Here is the target, a putative transcriptional regulator from Desulfitobacteriaceae: MEYISLVMHMNRVREAREEKGLTQKELSKLANVRQAQISLIENGLKPNISVPVAQRLAKALDKTMDYLFPY

And here is the starting binder, a nanobody: QVQLVESGGGSVQAGGSLRLSCAASGSIYSLDYVGWFRQAPGKEREGVAALEISSGDGYYANSVKGRFTVSLDNAKNTVYLQMNSLKPEDTALYYCAALKDDDDDSPDSDDLAYWGQGTQVTVSA

Here is the predicted structure of the unmutated complex.
């Protein structure tokens, strides 16, 4: 079991991706976002996310931007 | 494009230390972030740490906080990952990647231009 938790900068990208049964690579292709950026976002390593990137992730995951990035 | 070369991998006993290097071929200041990633056999590549170039701030996955440190050596145009108190679960192939914080949709079409070749870290019990 992979265990990674967000402590200070929570987002729901990993939760939403796993809910759809997607790997990070599959999400990368679907959202046209670099796999490295997806990993940084999911691990709380990317403190700022541009609106276009957030929009593409939200569309790919069938969620709103507010759901994925509540904080 | 900036090319990256990792080095410094090796085998150590649990509790040991290693320092990985990520040497850039061009100006590292053209980048927003340099990130360290790792991939163990049978697992997805995961983010480990990142250095924000403009601020010098380091960001870390929970699994490595307090043990790993990222830093920049301006004179050598190199980012380091200092890994202390290593555990067997840190065993993986480690990569560095240069990222720009932009809103275009095409960074993955040139991933090889931003990825290094990787360096193996093996931690024995």
């Amino acid at each position: 079991m992979e265990y990674i938790s967000l402590v200070m900068h929570m987002n729901r990208v990993r939760e939403a991706r796993e809910e759809k049964g997607l790997t990070q690579k599959e999400l990368s292709k679907l959202a046209n976002v670099r796999q490295a950026q997806i990993s940084l976002i999911e691990n709380g390593l990317k403190p700022n996310i541009s609106v276009p990137v957030a929009q593409r992730l939200a569309k790919a995951l069938d969620k709103t931007m507010d759901y994925l990035f509540p904080y | 494009q900036v090319q990256l070369v990792e080095s410094g991998g090796g085998s150590v006993q649990a509790g040991g230390s290693l320092r990985l290097s990520c040497a850039a071929s061009g100006s590292i200041y053209s980048l927003d972030y340099v990130g360290w990633f790792r991939q163990a056999p049978g697992k997805e590549r995961e983010g480990v740490a990142a250095l924000e170039i403009s601020s010098g701030d380091g960001y870390y996955a929970n699994s490595v906080k307090g043990r790993f440190t990222v830093s920049l050596d301006n004179a050598k145009n190199t980012v380091y990952l200092q890994m202390n108190s290593l555990k067997p679960e840190d065993t993986a192939l480690y990569y560095c990647a240069a990222l720009k914080d932009d809103d275009d949709d095409s960074p993955d079409s040139d991933d090889l231009a931003y990825w290094g070749q990787g360096t193996q870290v093996t931690v024995s019990a």

The site includes the target's Asn32 to Gln37, a loop carrying Leu45, Lys46 and Pro47, and a helix bearing Val53 and Arg56. Numbering is sequential along each chain, with no antibody scheme. Every structure and outcome we discuss is a computer prediction, not a measurement.

## Step 1: Position 113

We change the binder's alanine 113 to aspartate, in CDR3, and predicted binding is improved. The starting nanobody has no reliable placement; this one settles, with Asp113 grazing target Lys25. Charge attraction may help, though so faint a contact explains little. This becomes the running best.

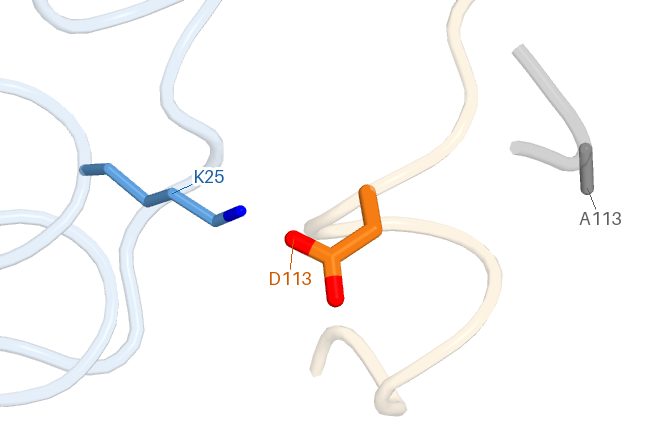
Alanine 113 to aspartate near target Lys25, with the old side chain gray, the new one orange and the target blue. Here and below, any dashes link polar atoms that lie close in one sampled model; the text goes by what most predictions agree on, which may be fewer bonds.

## Step 2: Position 107

Proline 107 to threonine leaves predicted binding essentially unchanged. The proline only brushes target Asn32 and Arg34, and threonine holds no contact, so little seems at stake. We keep proline.

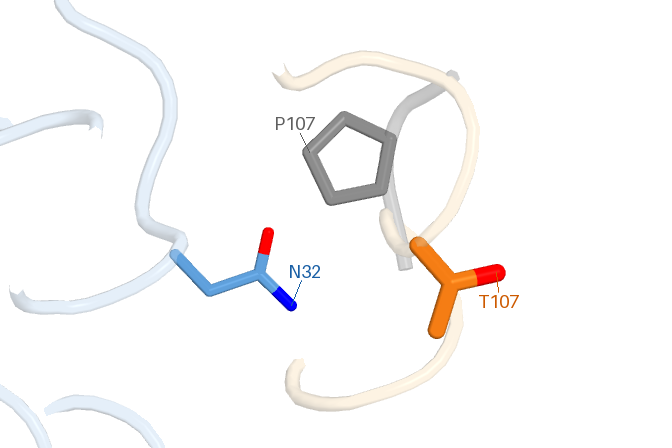
Proline 107 to threonine beside target Asn32.

## Step 3: Positions 59, 104 and 111

We combine tyrosine 59 to phenylalanine, aspartate 104 to proline and aspartate 111 to proline. Predicted affinity decreases, so we discard them. Binder Tyr59, in CDR2, had rested against target Leu45 and Pro47, while neither aspartate held a contact. The pose is now uncertain, perhaps through the missing hydroxyl or a stiffened CDR3.

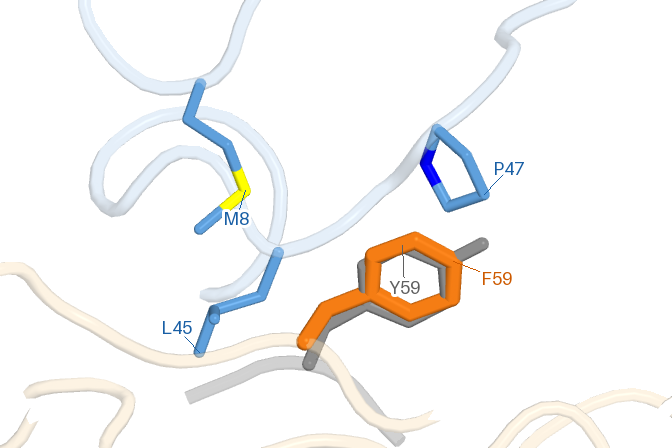
Tyrosine 59 to phenylalanine, with target Leu45 and Pro47.

## Step 4: Positions 59 and 101

Tyrosine 59 to isoleucine with aspartate 101 to phenylalanine gives a poorer predicted binder, which we drop. We remove both the ring against the target loop and an acid that touches target Tyr3 and pairs with Lys46. Either loss could explain why no dependable pose remains.

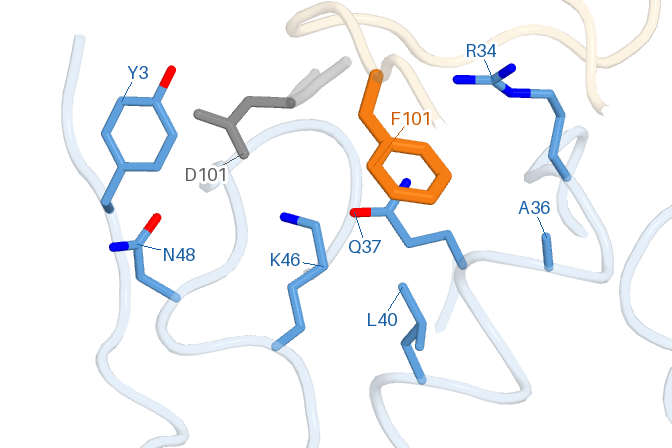
Aspartate 101 to phenylalanine near target Tyr3 and Lys46.

## Step 5: Positions 31, 52 and 104

Next come leucine 31 to phenylalanine, glutamate 52 to tyrosine and aspartate 104 to glycine. Predicted affinity increases, and all three carry forward. Binder Tyr52 lies against target Pro47, which glutamate hardly reached; aromatic faces often suit proline rings. Binder Gly104 now skims target Ser50, Pro52 and Arg56, while position 31 stays unengaged. The tyrosine is a plausible contributor, but we cannot separate the three.

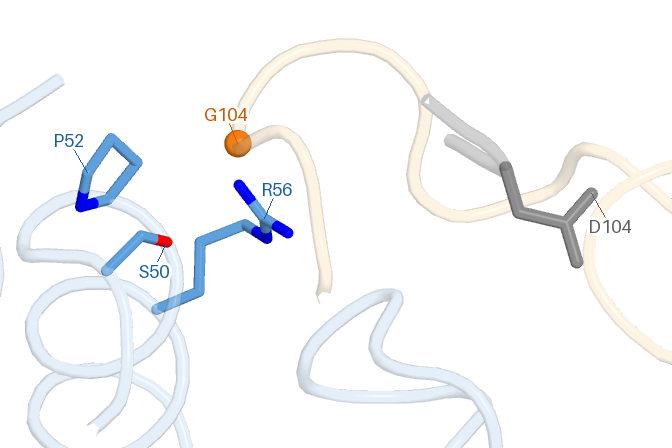
Aspartate 104 to glycine, with target Ser50, Pro52 and Arg56.

## Step 6: Positions 58, 100 and 102

With glycine 58 to alanine, lysine 100 to tyrosine and aspartate 102 to serine, predicted binding is reduced, and the running best stands. Position 58 makes no lasting contact, and 100 keeps its backbone bonds to target Arg34 and Gln37. Position 102 trades packing on target Val53 and a salt bridge to Arg56 for a hydrogen bond to Arg34, so the lost charge is a suspect.

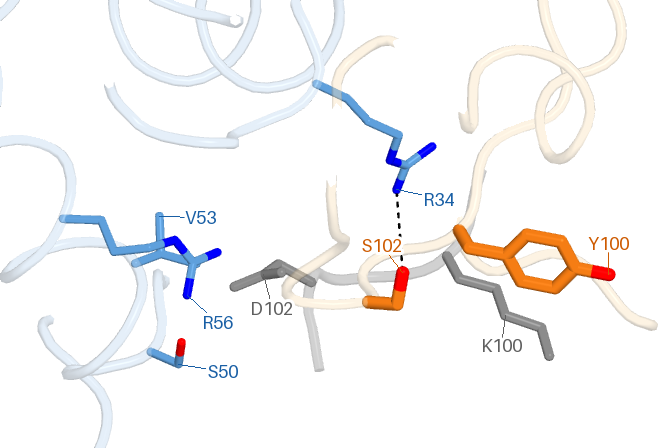
Aspartate 102 to serine and lysine 100 to tyrosine, near target Arg34, Val53 and Arg56.

## Step 7: Positions 107 and 112

Proline 107 to tyrosine plus leucine 112 to threonine leaves predicted affinity about level. Binder Thr112 gains a hydrogen bond to target Arg34, but position 107 loosens against target Asn32. These effects may cancel, and we keep neither substitution.

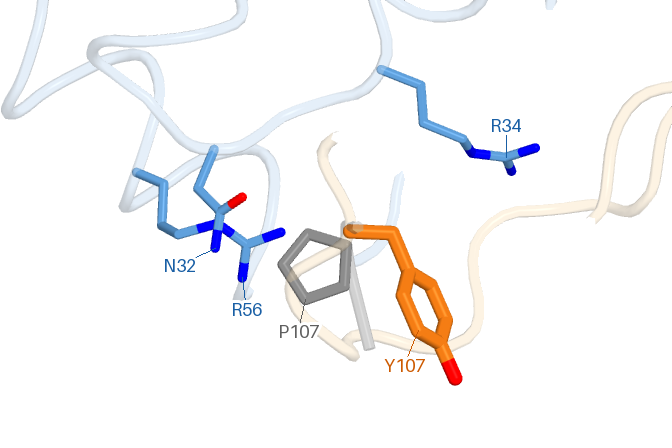
Proline 107 to tyrosine beside target Asn32 and Arg34.

## Step 8: Positions 101 and 106

Now take aspartate 101 to glutamine and serine 106 to threonine. This is a better predicted binder and our new running best. Position 101 gives up its salt bridge to target Lys46, instead lying against Tyr3 and hydrogen bonding to Asn48, perhaps helped by glutamine's longer reach. Binder Thr106 grazes target Arg56, and binder Tyr52 gains a hydrogen bond to the target's Leu45 backbone. Either substitution could be responsible.

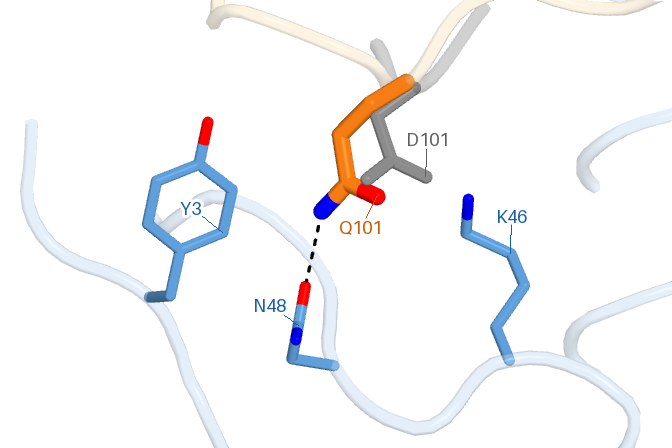
Aspartate 101 to glutamine among target Tyr3, Lys46 and Asn48.

## Step 9: Positions 104, 107 and 112

We try glycine 104 to arginine, proline 107 to isoleucine and leucine 112 to alanine. Predicted binding is reduced, so we step back. Binder Ile107 still reaches target Asn32, and 112 stays unengaged, but the pose shifts and 104 loses its backbone bond to target Arg56. The two arginines may repel each other.

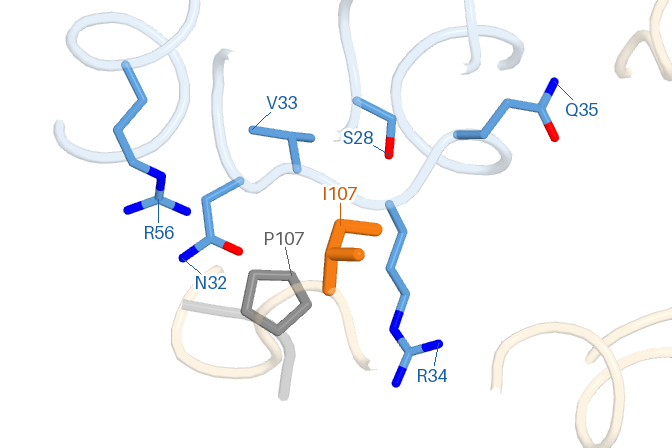
Proline 107 to isoleucine, with target Asn32 and Arg34.

## Step 10: Positions 52, 104, 106 and 113

Here we restore starting residues: tyrosine 52 to glutamate, glycine 104 to aspartate, threonine 106 to serine and aspartate 113 to alanine. Predicted affinity decreases sharply, and none is kept. The binder shifts, losing Tyr52's hold on the target loop, Gly104's bond to target Arg56 and the salt bridge Asp113 has formed with target Arg34. These losses probably add up.

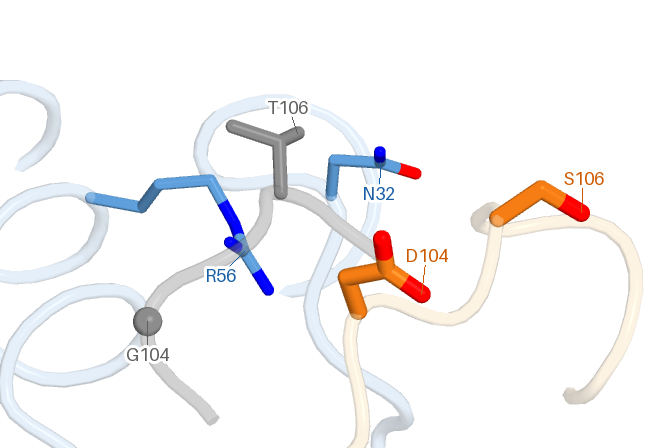
Glycine 104 to aspartate and threonine 106 to serine, near target Asn32 and Arg56.

## Step 11: Position 33

After tyrosine 33 to isoleucine, in CDR1, predicted binding is much the same. The tyrosine hydrogen bonds to target Gln37 and leans on Leu40; isoleucine scarcely reaches either. New contacts may compensate, including a salt bridge from binder Glu44 to target Arg17. The running best stays.

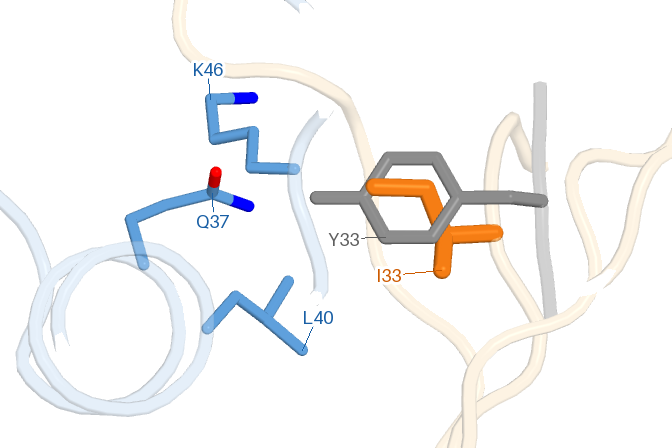
Tyrosine 33 to isoleucine beside target Gln37 and Leu40.

## Step 12: Positions 52, 102 and 105

Tyrosine 52 to arginine, aspartate 102 to arginine and aspartate 105 to glycine make a far poorer predicted binder, which we reject. Binder Tyr52 had held the target loop, while Asp102 engaged target Tyr3, Ser50 and Val53, and binder Asp105 brushed target Arg56. No convincing pose survives, and added positive charge plausibly suits this basic surface badly.

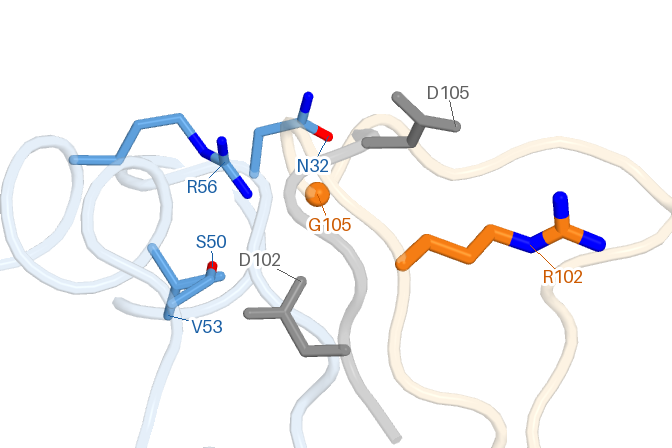
Aspartate 102 to arginine and aspartate 105 to glycine, with target Ser50, Val53 and Arg56.

## Step 13: Positions 52 and 59

Pair tyrosine 52 to arginine with tyrosine 59 to phenylalanine, and predicted affinity decreases. Phenylalanine still covers target Leu45 and Pro47, whereas arginine loses the bond to Leu45 and merely skims Pro47. That points toward position 52, without isolating it. Both tyrosines stay.

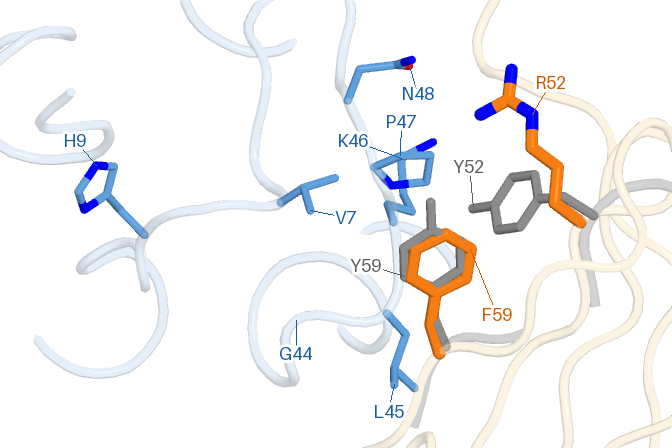
Tyrosine 59 to phenylalanine and tyrosine 52 to arginine, around target Leu45, Pro47 and Asn48.

## Step 14: Positions 52, 59, 104 and 112

Consider tyrosine 52 to phenylalanine, tyrosine 59 to isoleucine, glycine 104 to alanine and leucine 112 to aspartate. Predicted binding is greatly reduced, and we discard the set. Disturbing both rings against target Leu45 and Pro47 is a plausible cause, but without a trustworthy pose the contacts cannot tell us.

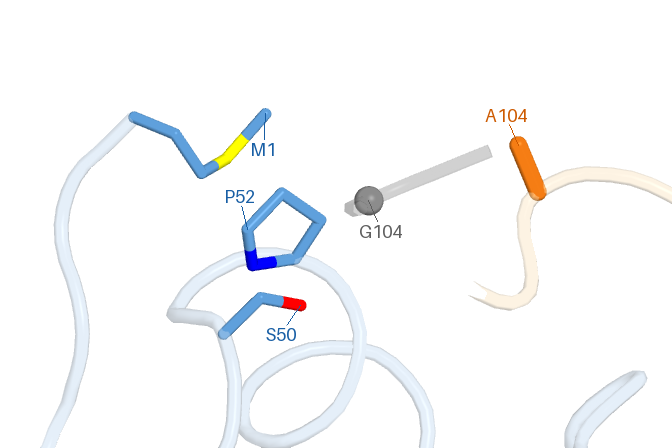
Glycine 104 to alanine, overlaid on the earlier pose near target Met1, Ser50 and Pro52.

## Step 15: Positions 33, 104, 107 and 108

We try tyrosine 33 to valine, glycine 104 to serine, proline 107 to threonine and aspartate 108 to threonine. Predicted binding is improved, and all four join the running best. Position 104 keeps its backbone bond to target Arg56, 107 stays against target Asn32, and 108 remains unengaged. The smaller Val33 releases target Gln37, which now bonds to binder Lys100's backbone, while binder Leu99 meets target Ala36. The gain may come from this wider resettling.

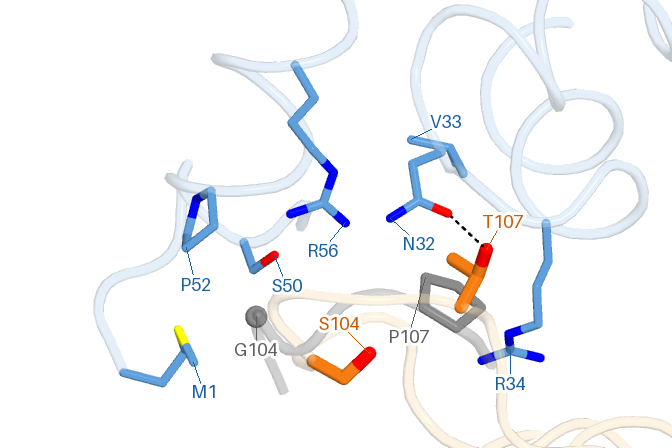
Proline 107 to threonine and glycine 104 to serine, with target Asn32 and Arg56.

## Step 16: Positions 59 and 112

With tyrosine 59 to glutamate and leucine 112 to tyrosine, predicted affinity decreases steeply, so neither stays. Binder Leu112 had come to rest against target Arg34, and binder Tyr59 against target Leu45 and Pro47. The placement becomes unreliable, perhaps because a charge fits that nonpolar patch poorly.

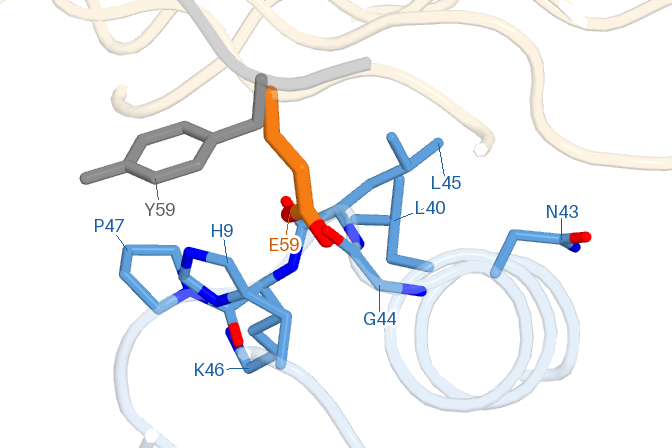
Tyrosine 59 to glutamate, overlaid on the earlier pose beside target Leu45 and Pro47.

## Step 17: Position 102

Aspartate 102 to asparagine yields a poorer predicted binder. The aspartate nestles against target Gln37 and Val53 and forms a salt bridge with Lys46; asparagine only grazes target Arg34. The two side chains are similar in size, so charge probably matters. We keep aspartate.

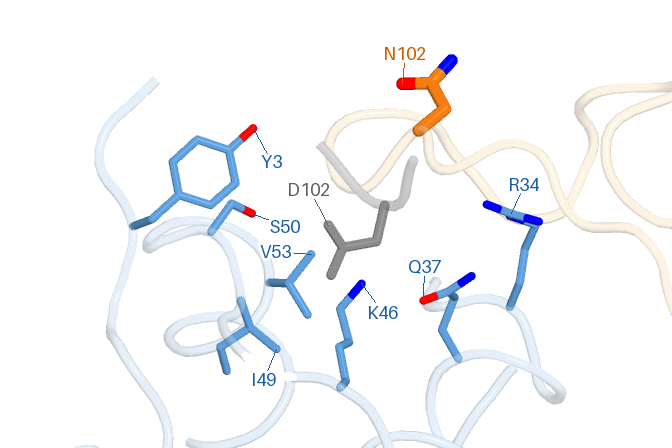
Aspartate 102 to asparagine among target Arg34, Gln37, Lys46 and Val53.

## Step 18: Position 112

For leucine 112 to tyrosine alone, predicted binding is reduced, and leucine stays. The bulkier ring hardly meets target Arg34, and binder Asp102 loses its salt bridge to target Lys46, suggesting a disturbance along CDR3. The drop is smaller than in step 16, which implicates the glutamate there too.

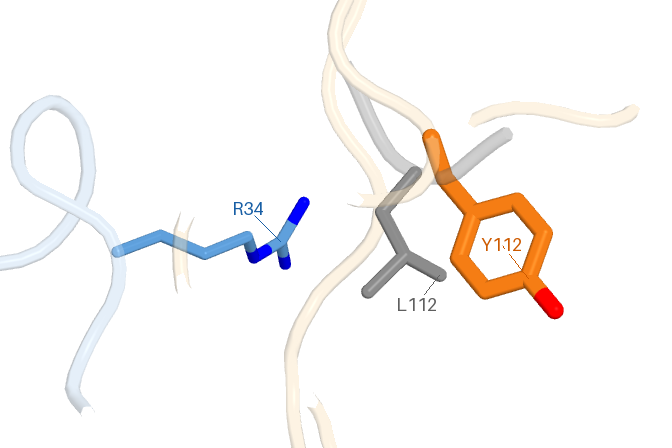
Leucine 112 to tyrosine beside target Arg34.

## What this target wants

The overall best comes from step 15 and is a far better predicted binder than the start, with a confidently modelled interface: QVQLVESGGGSVQAGGSLRLSCAASGSIYSFDVVGWFRQAPGKEREGVAALYISSGDGYYANSVKGRFTVSLDNAKNTVYLQMNSLKPEDTALYYCAALKQDDSDTTTSDDLDYWGQGTQVTVSA

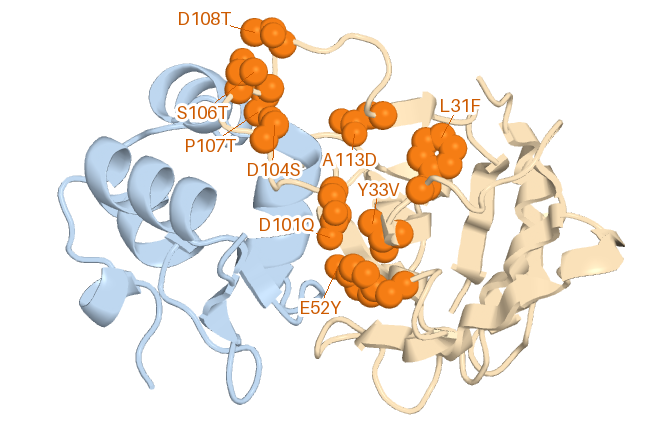
The whole complex, target pale blue and binder pale orange, with side chains that differ from the start as orange spheres.

The predictions favor tyrosines at binder positions 52 and 59, covering target Leu45 and Pro47. They also favor well-placed acids: binder Asp102, Asp113 and framework Glu44 pair with target Lys46, Arg34 and Arg17, respectively. Leucine suits position 112, against target Arg34. Binder Lys100, Gln101 and Ser104 contribute backbone hydrogen bonds, with small glycine or serine appearing to suit 104. Positions 33 and 107 are more forgiving.

The same predictions argue against charged residues at 52 or 59, removing the charge at 102, tyrosine at 112, and arginine at 102 or 104. The cases for Asp102, Leu112 and Asp113 rest on single substitutions; the other preferences are inferred from combined changes and modelled contacts.